# Tuning a minibinder against a Shewanella diacylglycerol kinase family protein

The target is a diacylglycerol kinase family protein from an unclassified Shewanella, possibly just one domain of it.

Target sequence: MTVRKLCLILNGKKAGIPEIRTAVYALRKKGFDIAVKVTWESADMLRLITESIQSNCCRIIIGGGDGSLNEAVTALMQLQQAPDNQQANNLTLYLK

Starting minibinder: QYINIIPLPPGKDKNLSREERIERIERFIDRIERFLEENKVEYEEREPSEEEEKEYREILREFSKAFGLPITERYLRLQRRLSNIPIPPEFV

Predicted complex (target, then binder):
Amino acid sequence: MTVRKLCLILNGKKAGIPEIRTAVYALRKKGFDIAVKVTWESADMLRLITESIQSNCCRIIIGGGDGSLNEAVTALMQLQQAPDNQQANNLTLYLK
Amino acid sequence: QYINIIPLPPGKDKNLSREERIERIERFIDRIERFLEENKVEYEEREPSEEEEKEYREILREFSKAFGLPITERYLRLQRRLSNIPIPPEFV
């Protein structure tokens, strides 16, 4: 398995859950490169997704529940509408 | 570059019955499906590469083991809608 970057985005409640930490450590032992990021406020989701795309993350895992997932999809839709957002146009999730 | 969104289901609660845990997953799915419909979110299905599918199976396996929650067929269909990776065989 090649080293490919994964980004896990959690809200504050999920960041303290030991089951998530267990899964991250198990995946790292298998060779995954996982960056763990935590949202503090709603504007953070757009920023963290943008950073993940710019750092060449191939997969974004959303662990904050339906509210966090809604924010992530909204952020992707906003990135697709930006004039200079080539990364959003190459995403496999097609949001129009 | 591919960006796949993988939603994690609600975590387990030690004091909930199996039926109660399934209901929480169903409510989570209901809310996400409503959001996708309200925002007219569309997706395009494509076949993942063998490497992409292997990666996805490993990720789901570790998170499902850690959460201890049943992965329902409805959850897998939602995940597929949010991602271009087909449902892994071990979850069917």
């Amino acid at each position: 398995m090649t080293v490919r970057k994964l980004c896990l985005i959690l809200n504050g409640k999920k960041a303290g859950i030991p089951e998530i930490r267990t899964a991250v450590y198990a995946l790292r032992k298998k060779g995954f490169d996982i960056a763990v990021k935590v949202t503090w406020e709603s504007a953070d989701m757009l920023r963290l997704i943008t950073e993940s795309i710019q750092s060449n993350c191939c997969r974004i895992i959303i662990g904050g529940g339906d509210g966090s997932l809604n924010e992530a999809v909204t952020a992707l839709m906003q990135l697709q509408q930006a004039p200079d957002n080539q990364q959003a146009n190459n995403l496999t999730l097609y949001l129009k | 570059q591919y960006i796949n969104i993988i939603p994690l289901p609600p975590g387990k609660d030690k004091n909930l019955s199996r039926e109660e845990r399934i209901e929480r997953i169903e409510r989570f799915i209901d809310r996400i499906e409503r959001f996708l419909e309200e925002n007219k979110v569309e997706y395009e299905e494509r076949e993942p590469s063998e490497e992409e599918e292997k990666e996805y199976r490993e990720i789901l396996r570790e998170f499902s083991k850690a959460f201890g929650l049943p992965i329902t067929e409805r959850y897998l269909r939602l995940q597929r809608r949010l991602s271009n990776i087909p449902i892994p065989p071990e979850f069917v």

Every structure and outcome here is computed by a model, and none is measured in an assay.

1. N4Q/F28N/R46L. Binder Asn4, in the first strand, pairs its backbone with target Cys58 and Ile60 and hydrogen bonds to Arg59 and Thr92. Binder Phe28 rests on target Gly65 and Asp66, while Arg46 has no lasting contact. The mutant is predicted to be neutral, so the starting design remains the parent. The binder shifts, but Gln4 keeps the strand pairing and Asn28 still reaches Asp66, which may be why little changes.

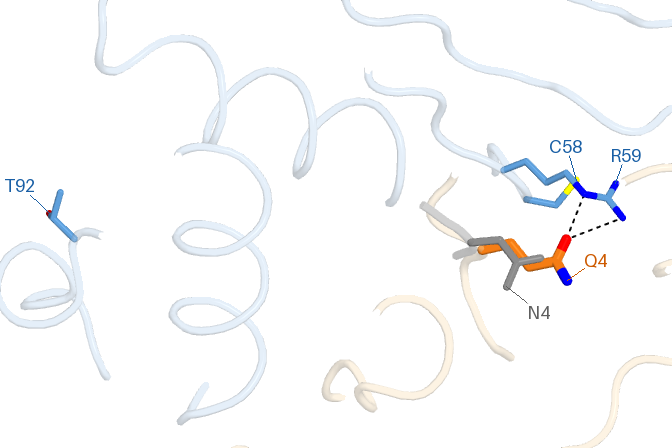
N4Q near target Cys58, Arg59 and Thr92, with the old side chain gray, the new one orange and the target's residues blue. Each close-up shows one of several predicted models, with close polar atoms joined by dashes; some don't hold up in repeat predictions, and the text doesn't count them.

2. I32W/R81L. In the binder's first helix, Ile32 lies against target Asp66 and Leu69, whereas Arg81 sits off the interface. The pair is predicted to be tolerated, and the parent stays. Trp32 spreads across target Leu69, Asn70, Val73 and Leu95, but binder Phe28 and Phe35 each lose a contact, perhaps offsetting the larger footprint.

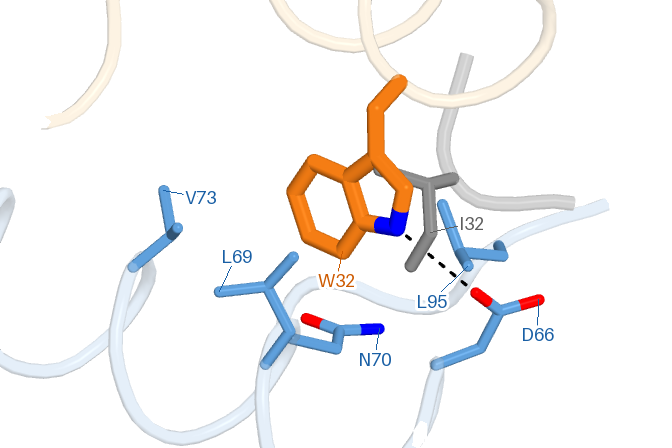
I32W with target Asp66, Leu69, Asn70, Val73 and Leu95.

3. F28W. This change enlarges the first-helix ring that covers target Gly65 and Asp66. It is predicted to be beneficial and becomes the parent. Trp28 touches only Asp66, but the binder settles differently: its Ile59 reaches target Leu27, and its Glu58 trades a salt bridge with target Lys30 for one with Arg4. The gain may come from this repositioning, since the ring itself adds no contact.

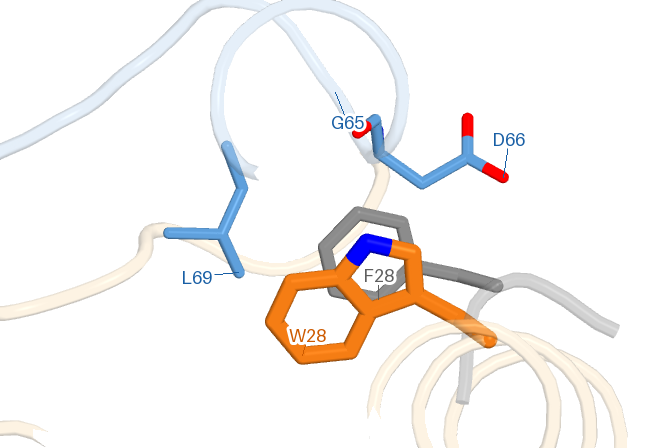
F28W with target Gly65, Asp66 and Leu69.

4. L8F/V41A/P86G. Binder Leu8 lies along target Ile61, Ile62 and Gly63, pairing its backbone with Ile62. Binder Val41 touches target Met77, and Pro86 touches Leu95. The combination is computed to be unfavorable and is dropped. Phe8 keeps the backbone bond but packs only against Ile61, the smaller Ala41 and Gly86 lose their partners, and the binder moves. Lost hydrophobic packing is a plausible cause, though no single change can be blamed.

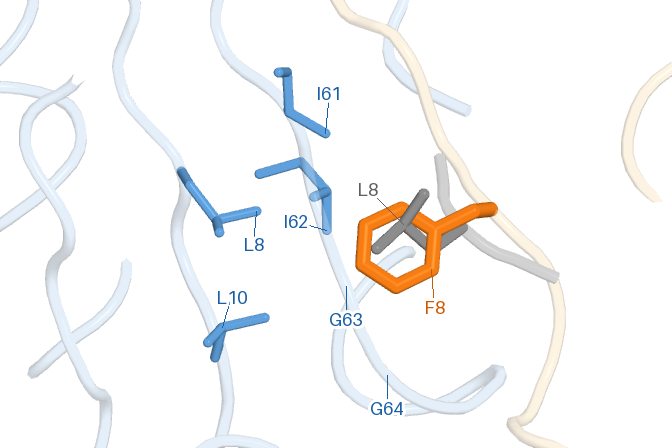
L8F beside target Ile61, Ile62, Gly63 and Gly64.

5. I3V/N4L/P7L. All three sit in the binder's first strand. Ile3 nestles among target Ile53, Ile60 and Leu76, Asn4 pairs with Cys58 and Ile60, and Pro7 meets Leu69. By the model, this mutant is less likely to bind, and the parent is kept. Leu7 still meets Leu69, but Val3 retains only Ile60 and Leu4 loses the backbone bond to Cys58. Together with a shift of the binder, this suggests a loosened strand end.

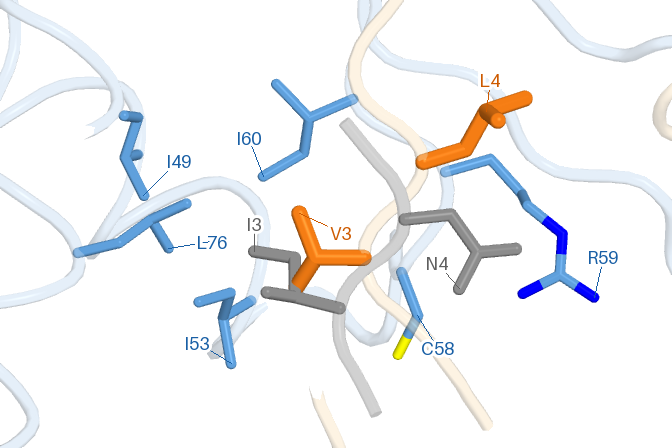
I3V and N4L with target Ile53, Cys58, Arg59, Ile60 and Leu76.

6. I3T/E44D/F91L. Binder Ile3 again starts on target Ile53, Ile60 and Leu76. Binder Glu44 grazes target Leu93, and Phe91 covers Thr50, Ile53, Gln54 and Leu79. The changes are predicted to be neutral and are not kept. Thr3 holds Ile60 and Leu76, Asp44 has no steady partner, and Leu91 keeps only Leu79. The Cys58 bond disappears here too, so neither that loss nor a smaller residue 3 seems enough to explain mutant 5.

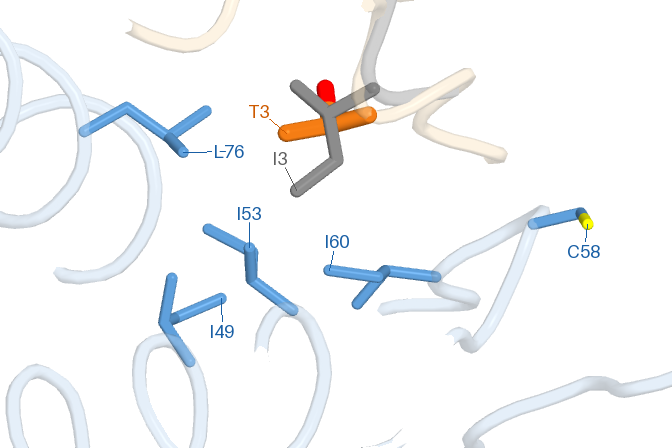
I3T with target Ile53, Ile60 and Leu76.

7. P7M/F35R/E42K. Binder Pro7 contacts target Leu69, Phe35 lies on Asn70 and Val73, and Glu42 brushes Thr92. This trio is predicted to be advantageous and becomes the parent. Met7 stays on Leu69, Arg35 adds a hydrogen bond to Asn70, and Lys42 makes a backbone hydrogen bond with Gln80. As the binder shifts, its Asn39, Val41 and Ile87 pick up target Val73, Leu76 and Leu79. Broader coverage of this target helix probably helps, but the credit cannot be divided.

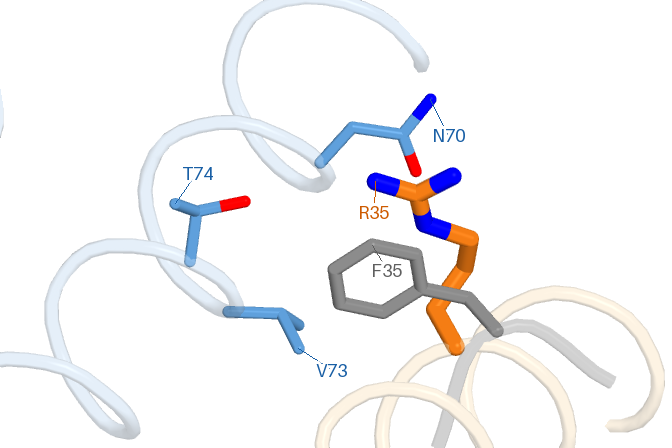
F35R with target Asn70, Val73 and Thr74.

8. P86F. Pro86, in the binder's second strand, now forms a backbone hydrogen bond with target Gln80. Phenylalanine is predicted to be tolerated, leaving the parent in place. Phe86 makes the same bond and gains no packing of its own, as might be expected where the side chain plays little part.

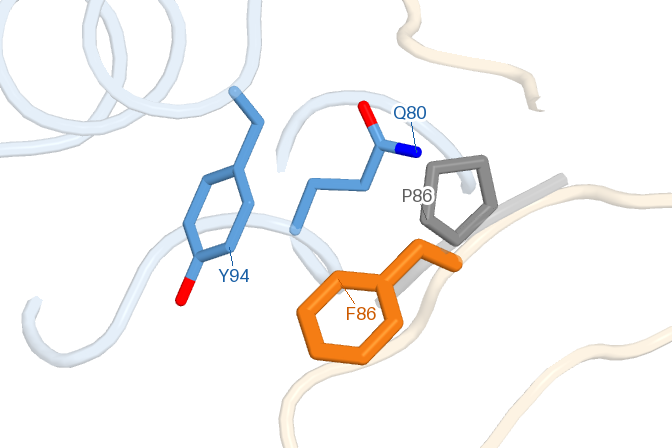
P86F with target Gln80 and Tyr94.

9. I6W/F63M. Binder Ile6 pairs with target Ile60 and Ile62 and leans on Ile61. From the binder's second helix, Phe63 fills a hydrophobic patch made of target Leu8, Ala23, Leu27 and Ile61. The mutant is predicted to be severely damaging and is discarded. Trp6 keeps the pairing and adds target Arg59, but Met63 makes no lasting contact. Vacating the patch is a likely cause, although the bulky tryptophan may contribute.

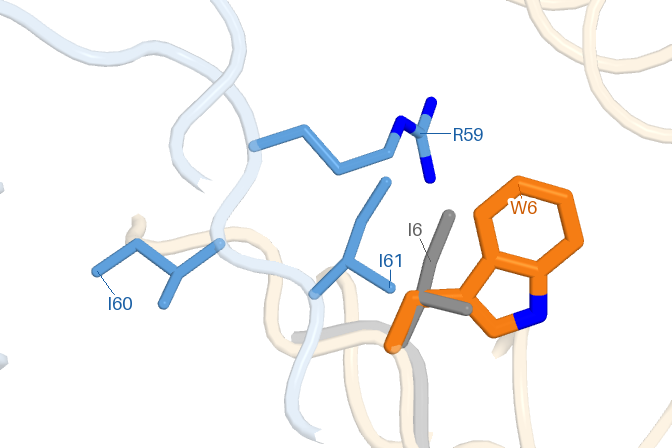
I6W with target Arg59, Ile60 and Ile61.

10. R35E. This reverses the charge of binder Arg35, which hydrogen bonds to target Asn70 and packs against it and Val73. The effect is predicted to be neutral, and arginine stays. Glu35 also bonds to Asn70 and touches Val73. An uncharged amide can partner either residue, so the sign of the charge appears unimportant.

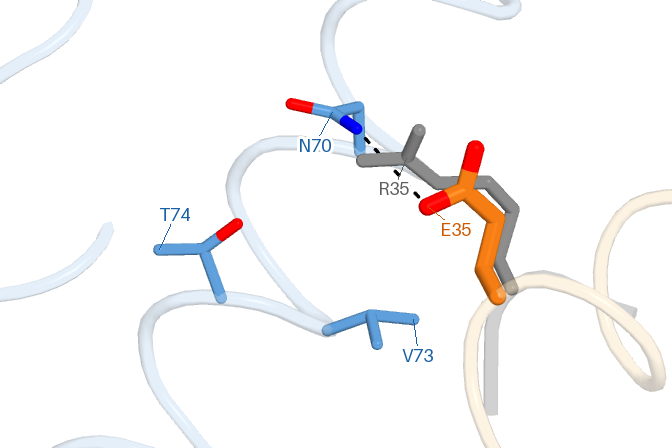
R35E with target Asn70, Val73 and Thr74.

11. V41P/K42N/E51Q. In a binder loop, Val41 sits on target Leu76 and Met77, and Lys42 has its backbone bond with Gln80. Binder Glu51 has no steady partner. These changes are predicted to be deleterious and are set aside. Asn42 preserves the bond and Gln51 stays clear, but Pro41 loses Leu76, and binder Arg35 and Leu36 come off Val73. Proline's restricted backbone may disturb how this stretch lies along the target helix.

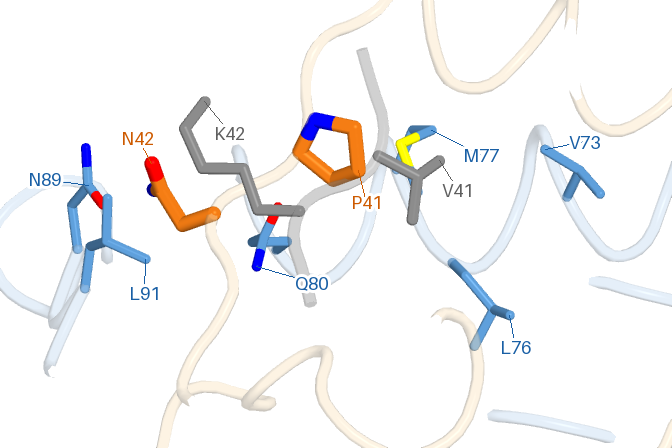
V41P and K42N with target Val73, Leu76, Met77 and Gln80.

12. L8Y/P86A. Binder Leu8 packs against target Ile61 and Gly63 and pairs with Ile62, while Pro86 bonds to Gln80. The model finds this mutant less likely to bind, so the parent stands. Tyr8 and Ala86 keep those contacts, yet binder Val41 lifts off target Leu76 and Met77. Both mutants with a ring at position 8 fare worse, hinting at limited room beside the target strand, though neither tests the ring alone.

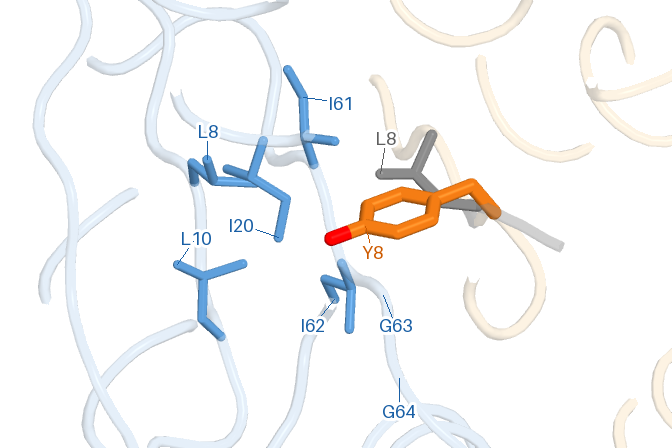
L8Y with target Ile20, Ile61, Ile62 and Gly63.

13. K40I. Lys40, in a binder loop, only skims target Gln80. The change is predicted to be neutral and is not adopted. Ile40 is just as peripheral, so its hydrophobic side chain presumably has little to bury itself against.

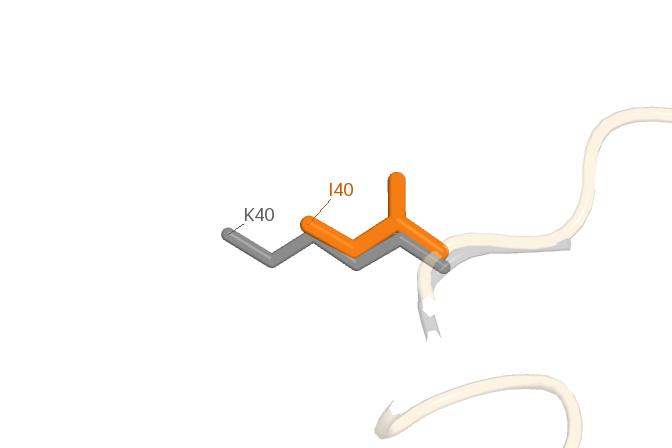
K40I, with no target residue close enough to be drawn.

14. Y56M/R81K. Tyr56, in the binder's second helix, rests against target Arg59, and binder Arg81 is away from the interface. The pair is computed to be favorable and becomes the parent. Met56 hardly reaches Arg59, Lys81 has no steady partner, and binder Val41 loses target Leu76. The contacts do not explain this gain.

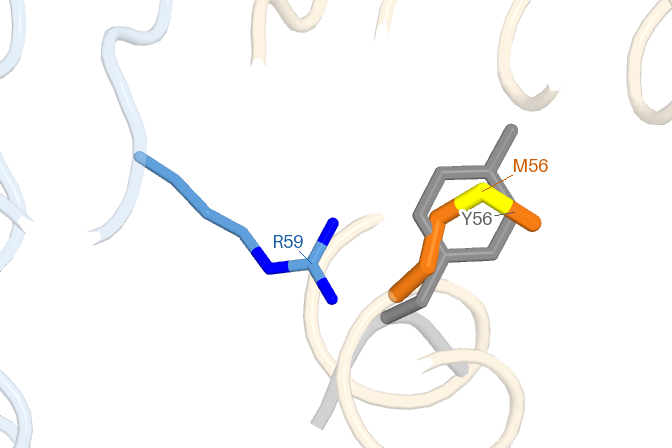
Y56M beside target Arg59.

15. I6L/I59L/F63V. Binder Ile6 lies on target Ile61, Ile59 on Leu6 and Leu27, and Phe63 on Leu8, Ala23, Leu27 and Ile61. The mutant is predicted to be deleterious, and the parent is retained. Both new leucines keep their positions' contacts and add target Arg59, whereas Val63 loses the whole patch. As in mutant 9, the missing ring is the leading suspect, but position 6 changes in both.

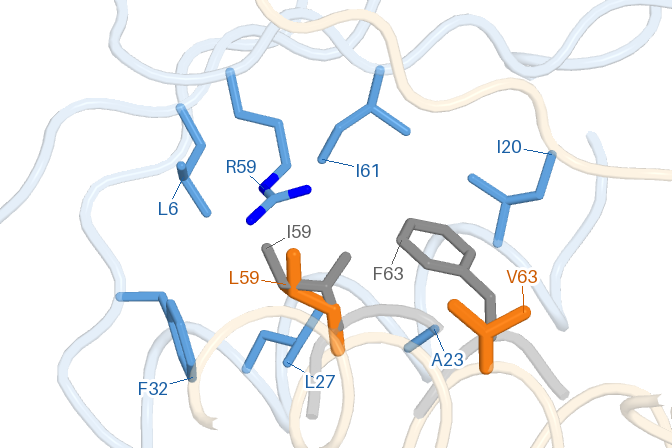
I59L and F63V with target Leu6, Ala23, Leu27, Arg59 and Ile61.

16. L36F. Leu36, in the binder's first helix, touches target Val73. The larger residue is predicted to be tolerated, and the parent is unchanged. Phe36 touches the same valine, suggesting that either hydrophobic side chain can serve.

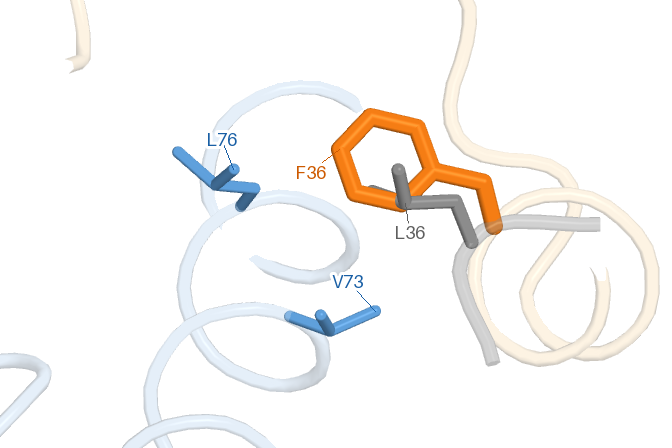
L36F with target Val73 and Leu76.

17. L8I/P10L/E90Q. Binder Leu8 contacts target Ile61, Ile62 and Gly63. In the following loop Pro10 has no lasting contact, and Glu90 brushes target Pro83 and Asp84. The changes are predicted to be beneficial, giving a new parent. Ile8 and Leu10 both form backbone hydrogen bonds with target Gly64, and Leu10 also packs against Lys14, Ile20, Gly63 and Gly64. Gln90 stays marginal. Unlike proline, leucine has a backbone NH to donate, so longer strand pairing and new packing plausibly account for the gain, though no change is tested alone.

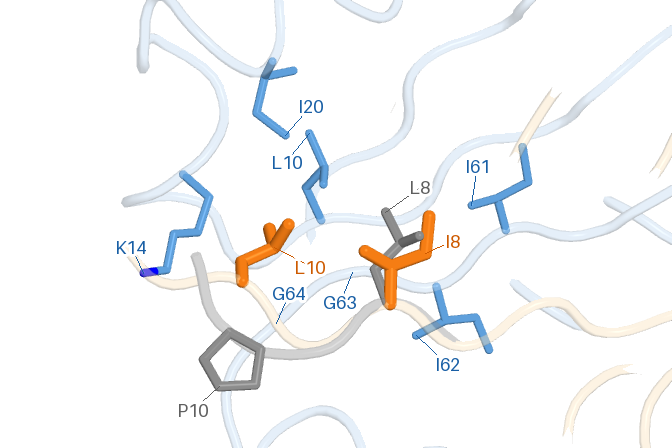
L8I and P10L with target Lys14, Ile20, Ile61, Ile62, Gly63 and Gly64.

18. N39H. Asn39, in the binder's first helix, lies against target Val73 and Met77. Histidine is predicted to be neutral and is not carried forward. His39 keeps both contacts and adds a hydrogen bond to target Thr74, which may do little more than replace a bond to water.

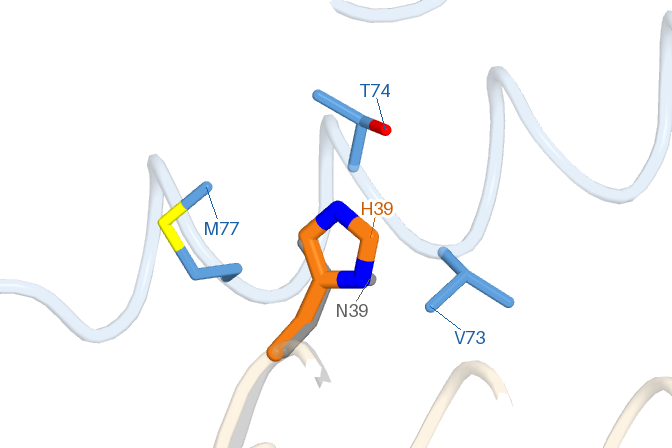
N39H with target Val73, Thr74 and Met77.

The best design is mutant 17, which carries F28W, P7M/F35R/E42K, Y56M/R81K and L8I/P10L/E90Q. By the model it is far more likely to bind than the starting design, and its interface is predicted with confidence.

Final sequence: QYINIIMIPLGKDKNLSREERIERIERWIDRIERRLEENKVKYEEREPSEEEEKEMREILREFSKAFGLPITERYLRLQRKLSNIPIPPQFV

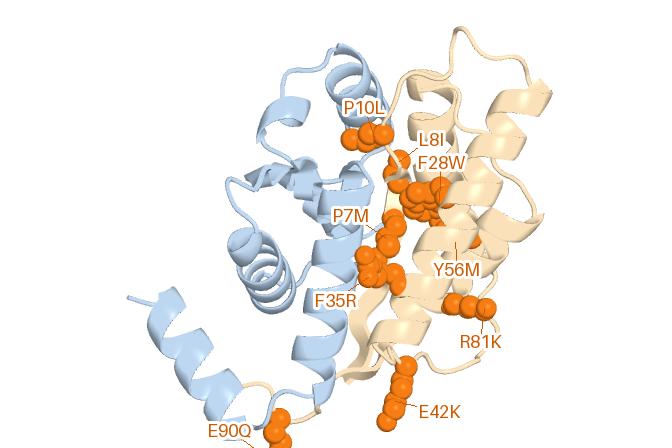
The final complex, with the target pale blue, the binder pale orange and the side chains that differ from the start as orange spheres.

The predictions favor a binder strand that pairs with target Ile60 and Ile62 and continues to Gly64. Aliphatic side chains suit it, with isoleucine at binder positions 5, 6 and 8 and a leucine at 10 that reaches target Lys14 and Ile20.

On one side of that strand, the model favors keeping binder Phe63 in the hydrophobic patch around target Leu8, Ala23 and Ile61, with binder Ile59 and Phe67 covering Leu27 and Ile20. Binder Glu55 and Glu62 complement target Arg4, Arg59 and Lys30, although these pairings are never directly tested.

On the other side, it favors Trp28 near target Leu69 and hydrophobic residues at binder positions 36 and 41 against Val73, Leu76 and Met77. Position 35 accepts either charge beside target Asn70, while positions 42 and 86 meet Gln80 through backbone bonds that survive side-chain swaps.

The changes to avoid, all inferred from mutants with several changes, are replacing Phe63 with a smaller or flexible residue, putting an aromatic ring at position 8, and putting alanine or proline at 41. Extra contacts at the rim do not by themselves make a design more likely to bind in these predictions.